Designing a minibinder for a DUF2789 domain-containing protein

The target, a DUF2789 domain-containing protein: MSPHYHRFCELFAQLGLPADVPSIAAFIQSHSPLPPATRLEDAPFWTPAQAALLREQLVDDADWAEVTDQLNLALRAARP

The starting binder, 70 residues long: MSKEKIEKIIDIILRNYYGLTKSDREMFKREFSKAKNYVEVLVILNMFFLDLGIDRETAERIIEEVRKVI

Predicted complex (target, then binder):
Amino acid sequence: MSPHYHRFCELFAQLGLPADVPSIAAFIQSHSPLPPATRLEDAPFWTPAQAALLREQLVDDADWAEVTDQLNLALRAARP
Amino acid sequence: MSKEKIEKIIDIILRNYYGLTKSDREMFKREFSKAKNYVEVLVILNMFFLDLGIDRETAERIIEEVRKVI
Repeated sequence: MSPHYHRFCELFAQLGLPADVPSIAAFIQSHSPLPPATRLEDAPFWTPAQAALLREQLVDDADWAEVTDQLNLALRAARP
Repeated sequence: MSKEKIEKIIDIILRNYYGLTKSDREMFKREFSKAKNYVEVLVILNMFFLDLGIDRETAERIIEEVRKVI
């Protein structure tokens, strides 16, 4: 079984985004680099509903904080 | 992705993280062979880092080294 991928995929699915690896990569490519001073939840590419969900989940669920931190890392590291 | 690049990436992970099982290494070979670009490799690595609970400093080191070989 491959439970290793579902946490990152769950974040994208809850945001209403495609959650397969190529789709997640395309998202990161389209929005990288995240400016160093910009928090992930404050990025301009979220819809208001997505931004609100990110802010609520960061307050209510420490597991999501870990997942969003990894997305933040990916958005800064995606420059080839 | 070329077999040489895949092996280099796995070697980078092994140098920075000691808990890889044989099953993990086989999974990496399969997933990296499908990856079409560096960003797909990055996504695979981040998913793995989350599942294994790899600390941020180690994760950043692995990513930095991988960027140099693609």

The binder's third helix lies across a largely nonpolar target surface that includes F8, V21, I24, A25 and I28, while its fourth helix meets target D69 and L73. All structures and binding effects described here are computed rather than measured. Each step makes substitutions in the parent, the best binder so far.

Q: Is the V39Y/A59S variant predicted to bind worse than the starting design?

A: No, better, and it becomes the parent. Binder Y39 keeps valine's contacts with target A25, I28 and Q29 and adds a hydrogen bond to the target's R79 backbone. Binder position 59 remains peripheral, so tyrosine's longer reach is the likelier explanation, although the substitutions are not tested separately.

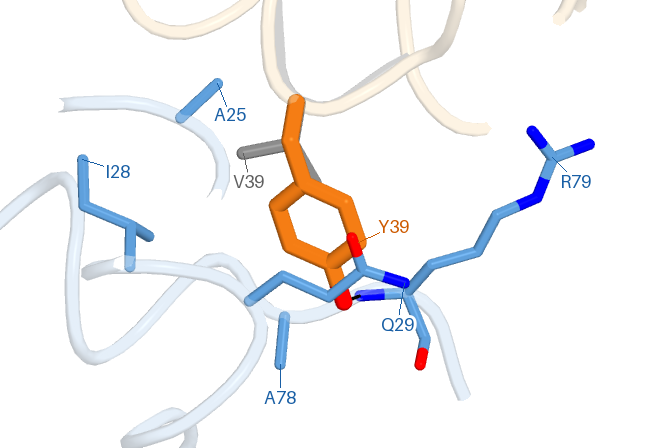
V39Y, with the old side chain gray, the new one orange, and target residues including A25, I28, Q29 and R79 blue. The close-ups each come from a single predicted structure, whose polar contacts are dashed; the text counts only contacts that most of the models share.

Q: How would you describe the predicted impact of V43L/N46M on binding?

A: Negative, most likely. Binder M46 reaches target Q70, L73 and A74, but L43 loses target A25, and binder Y38 and Y39 lose their hydrogen bonds to the target backbone. Extra bulk midway along the helix may disturb its seating.

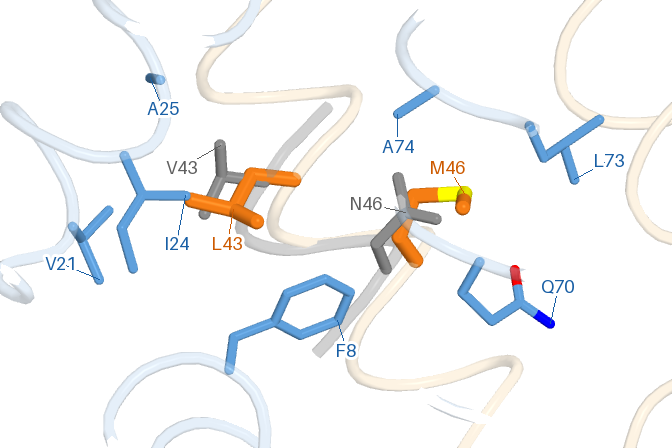
V43L/N46M beside target F8, A25, Q70, L73 and A74.

Q: Is Y39L/E40R expected to make the binder stick better?

A: No, predicted binding is far worse. The binder cannot be placed reliably, so its new contacts are unknown. Leucine cannot make tyrosine's hydrogen bond, and arginine reverses the charge beside target V21, P22 and A25; either could matter.

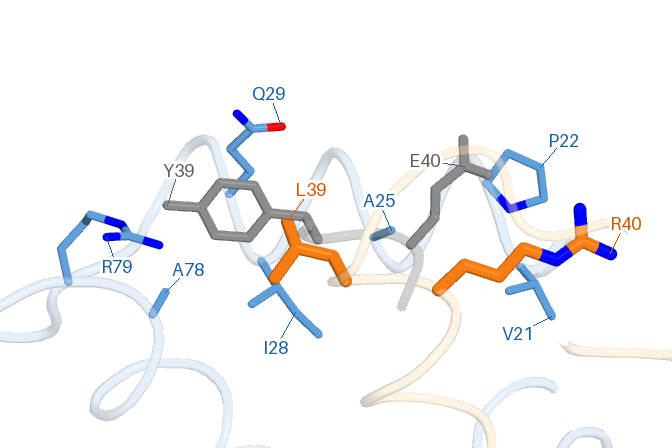
Y39L/E40R beside target V21, P22, A25, I28 and R79.

Q: Does V43S/I54R reduce the predicted affinity?

A: Yes, greatly, and no trustworthy bound arrangement emerges. Serine puts a hydroxyl where valine meets nonpolar target F8, V21, I24 and A25, which is plausibly costly. The new charge in a binder loop near target Q70 may also contribute.

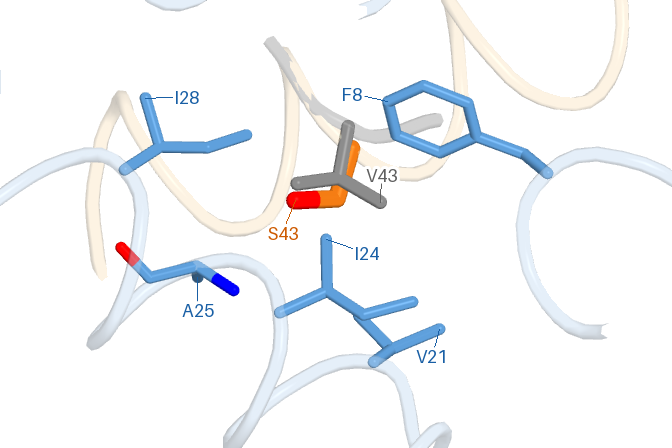
V43S among target F8, V21, I24 and A25.

Q: Is Y38V/Y39Q/S59V predicted to bind worse than the parent?

A: Yes, far worse. Removing both binder tyrosines removes hydrogen bonds to the target backbone at A77 and R79. The binder shifts, and its L42 leaves target A74 and A77, suggesting that the rings help anchor this end of the helix.

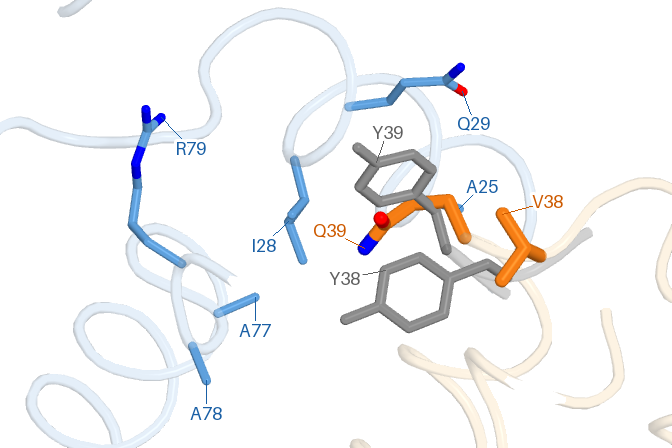
Y38V/Y39Q near target A25, I28, A77 and R79.

Q: What impact is Y39W/N46A/D51E predicted to have on binding?

A: Positive, and this becomes the parent. Binder W39 trades the hydrogen bond for contact with target P80, which binder Y38 now also reaches. Binder A46 still touches target F8, while the hydrogen bond from position 51 to target H6 disappears. Broader nonpolar packing may outweigh the lost polar contacts.

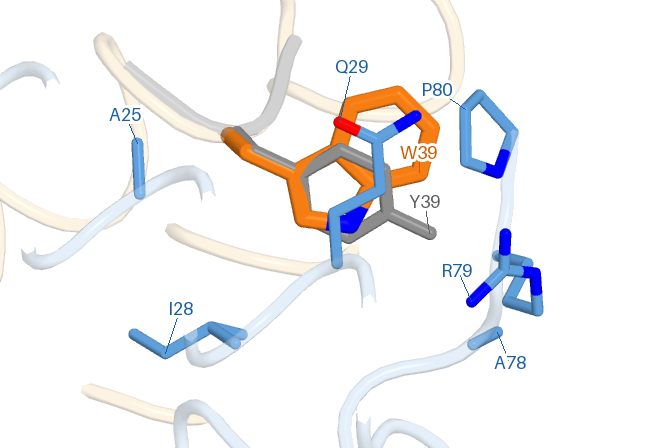
Y39W beside target A25, I28, Q29 and P80.

Q: Does Y38F/W39Y make the binder stick better in the model?

A: Yes, predicted binding improves, and both substitutions are kept. Binder Y39 covers the same target residues as tryptophan. Binder F38 gives up a hydrogen bond to the target's A78 backbone and rests against target A77 and P80, suggesting that the ring matters more here than the hydroxyl.

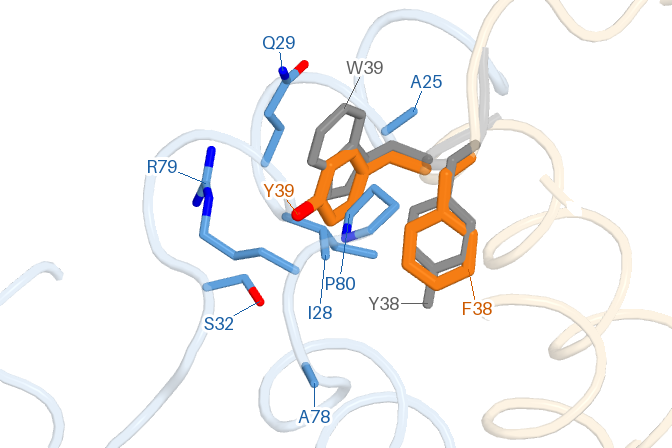
Y38F/W39Y near target I28, Q29, A78 and P80.

Q: Does I10V/V43A/I70V reduce the computed affinity?

A: No, it raises it, giving a new parent. Binder A43 retains only target I24 among valine's partners, but neighbouring binder I44 now meets target V21. A smaller side chain may let the helix settle, although binder positions 10 and 70, off the interface, could contribute indirectly.

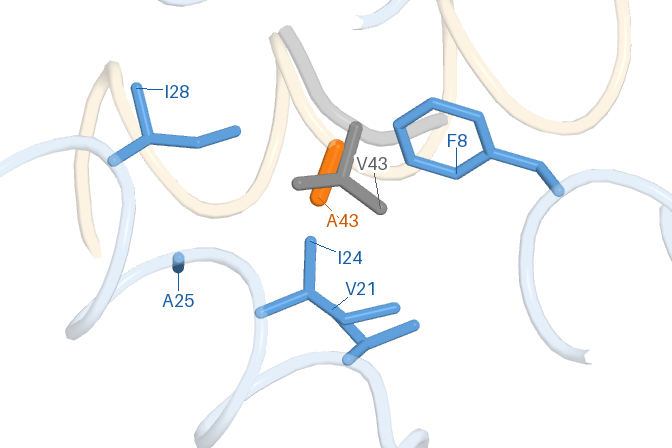
V43A among target F8, V21, I24 and A25.

Q: Is D24E/M47E/T58I predicted to bind worse than the parent?

A: Yes, worse. Binder E47 gains a salt bridge with target R7 and hydrogen bonds to the target backbone at F8 and C9, but loses target V21. Binder R56 also loses its salt bridge to target D69. The other substitutions make no lasting contact. Stripping water from glutamate may cost more than its new bonds repay.

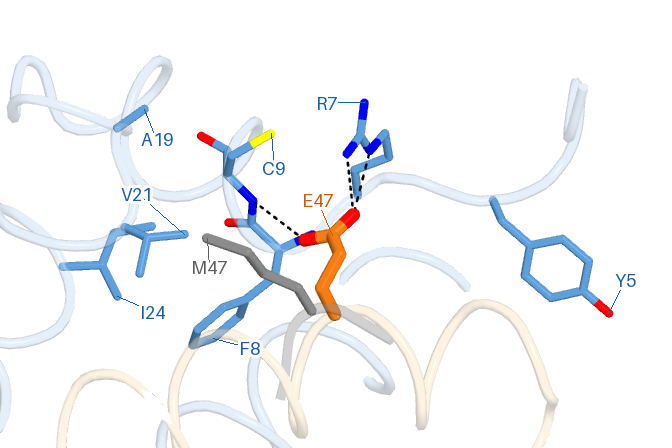
M47E beside target R7, F8, C9 and V21.

Q: How would you describe the predicted impact of Y17F/D24E/M47E?

A: Negative, most likely. Binder E47 makes the same exchange of nonpolar for polar contacts, while positions 17 and 24 stay off the interface. This strengthens the suspicion of M47E, but D24E accompanies it both times.

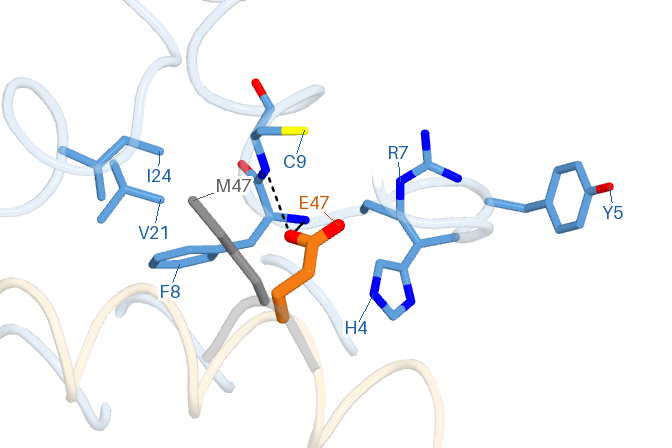
M47E near target Y5, R7, F8, C9 and V21.

Q: Is K5T/L14K expected to make the binder stick better?

A: No, predicted binding worsens. Both positions are in the binder's first helix and make no sustained target contact, yet binder F38 and Y39 lose target P80. The contacts do not explain how the effect travels.

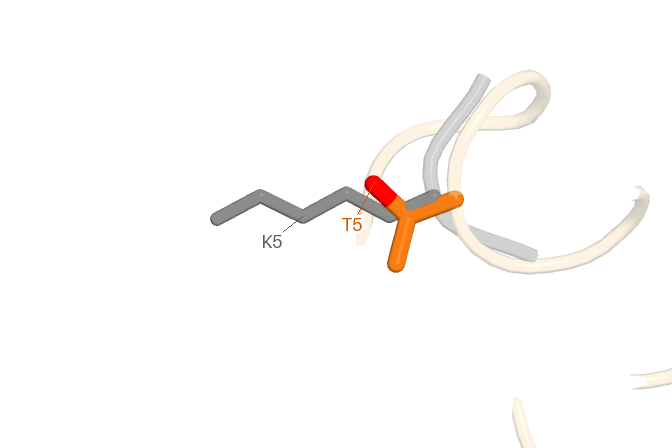
K5T, with no target residue close enough to draw.

Q: Does F38V/M47Q/R67M reduce the predicted affinity?

A: Yes, sharply. Binder V38 loses target P80, binder Q47 leaves target F8, C9 and V21, and binder M67 touches target A77 instead of A78, R79 and P80. Weakening two separate patches together may explain the size of the drop.

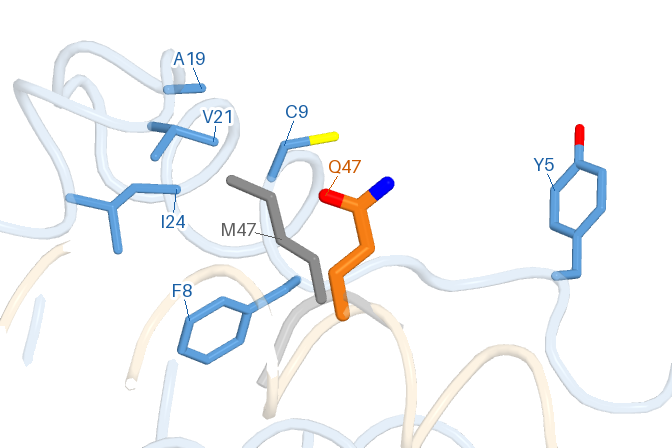
M47Q near target F8, C9 and V21.

Q: Is A43G/I63T predicted to bind worse than the parent?

A: Yes, far worse. Binder G43 loses target I24, and binder I44 loses target V21, while position 63 still only grazes target L73 and A77. Glycine offers no methyl group and tends to destabilize helices, though threonine may also unsettle the fourth helix.

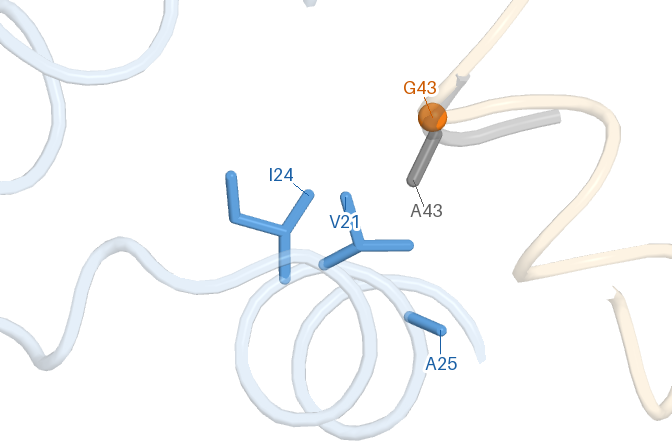
A43G beside target V21, I24 and A25.

Q: What impact is E40D/R56A predicted to have on binding?

A: Strongly negative. The shorter binder D40 hardly reaches target V21, P22 and A25. Binder A56 loses the salt bridge to target D69 and most contact with target L73. Side-chain length probably matters at one or both positions.

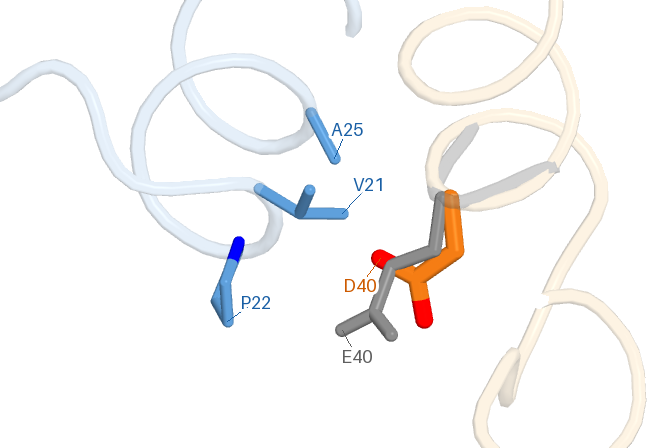
E40D beside target V21, P22 and A25.

Q: Does M47E/F48P make the binder stick better in the model?

A: No, predicted binding is far worse. Binder E47 moves from target C9 and V21 toward H4, Y5 and R7, and binder L50 loses target F8. Binder position 48 has no stable contact before or after, but proline probably distorts the main binding helix.

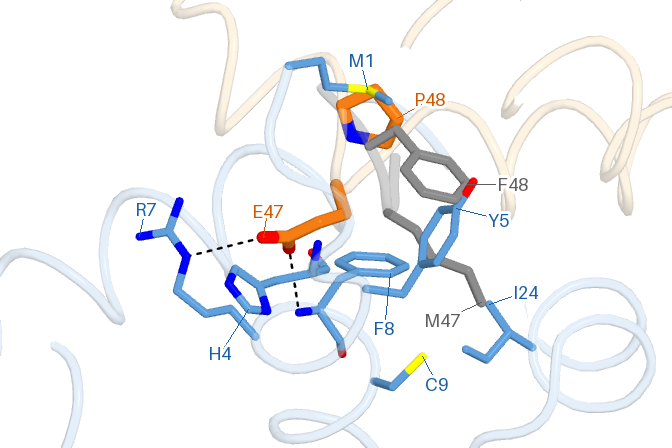
M47E/F48P near target H4, Y5, R7 and F8.

Q: Does Y17F/E60K reduce the computed affinity?

A: Yes, it does. Binder K60 lies against target L73 just as glutamate does, and binder position 17 remains off the interface. The contacts offer no clear reason.

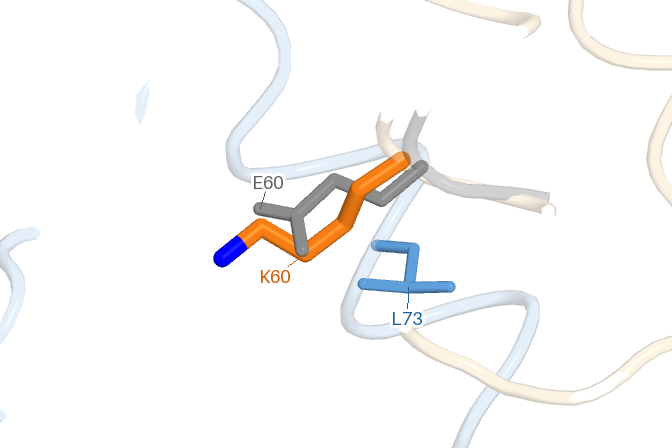
E60K beside target L73.

Q: Is F48H/E60K/R67K predicted to bind worse than the parent?

A: Yes, worse. Binder H48 gains target H6 and K60 keeps target L73, but K67 replaces arginine's packing along target A78, R79 and P80 with a hydrogen bond to the A78 backbone. Binder F38 and Y39 also lose target P80, so a looser hold on the target's tail may contribute.

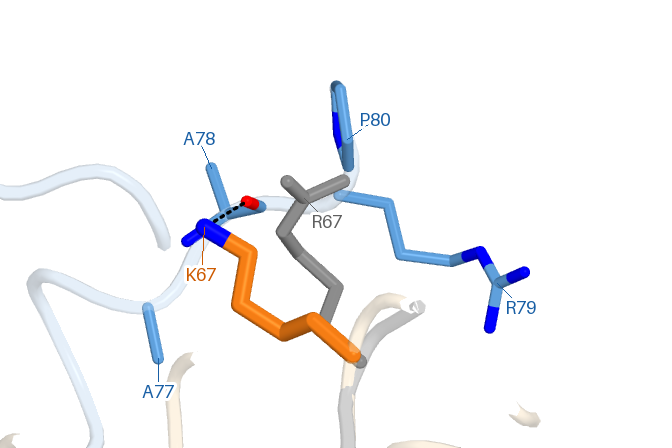
R67K beside target A77, A78, R79 and P80.

Q: How would you describe the predicted impact of L14K/F38W/E60K?

A: Negligible, most likely, so the parent stays. Binder W38 keeps target P80 although Y39 loses it, K60 keeps target L73, and K14 remains off the interface. Another aromatic seems acceptable at 38, and neither L14K nor E60K always brings a predicted loss.

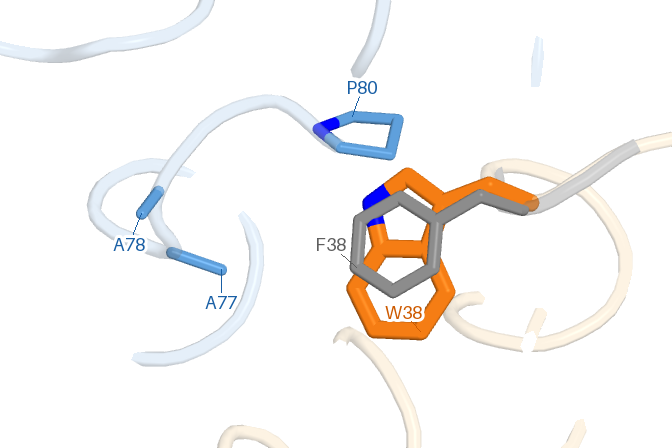
F38W beside target A77, A78 and P80.

The best design carries I10V/Y38F/V39Y/V43A/N46A/D51E/A59S/I70V. Its interface is confidently modelled, and it is predicted to bind far better than the start.

Its sequence: MSKEKIEKIVDIILRNYYGLTKSDREMFKREFSKAKNFYEVLAILAMFFLELGIDRETSERIIEEVRKVV

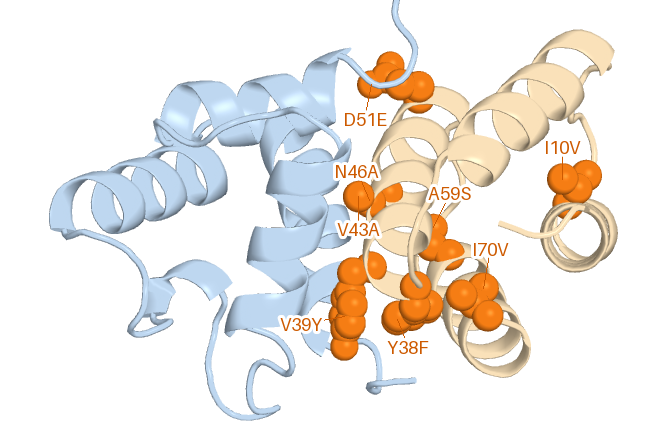
The final complex, with the target pale blue, the binder pale orange, and side chains that differ from the start as orange spheres.

Because the substitutions come in groups, preferences at single positions are inferences. The predictions favor an intact third helix with aromatics at 38 and 39, both reaching target P80 and the latter covering target A25, I28 and Q29. They favor alanine at binder 43 and 46, against target I24 and F8, and methionine at 47, against target F8, C9 and V21. Binder E40, L42, I44 and L50 complete this face. From the fourth helix, binder R56 pairs with target D69, S59 hydrogen-bonds to target Q70, E60 meets target L73, and R67 lies along the target's tail.

The predictions disfavor binders that lose the rings at 38 and 39, put leucine, serine or glycine at 43, make 47 polar or charged, shorten 40 and 56 together, or place proline within the binding helix.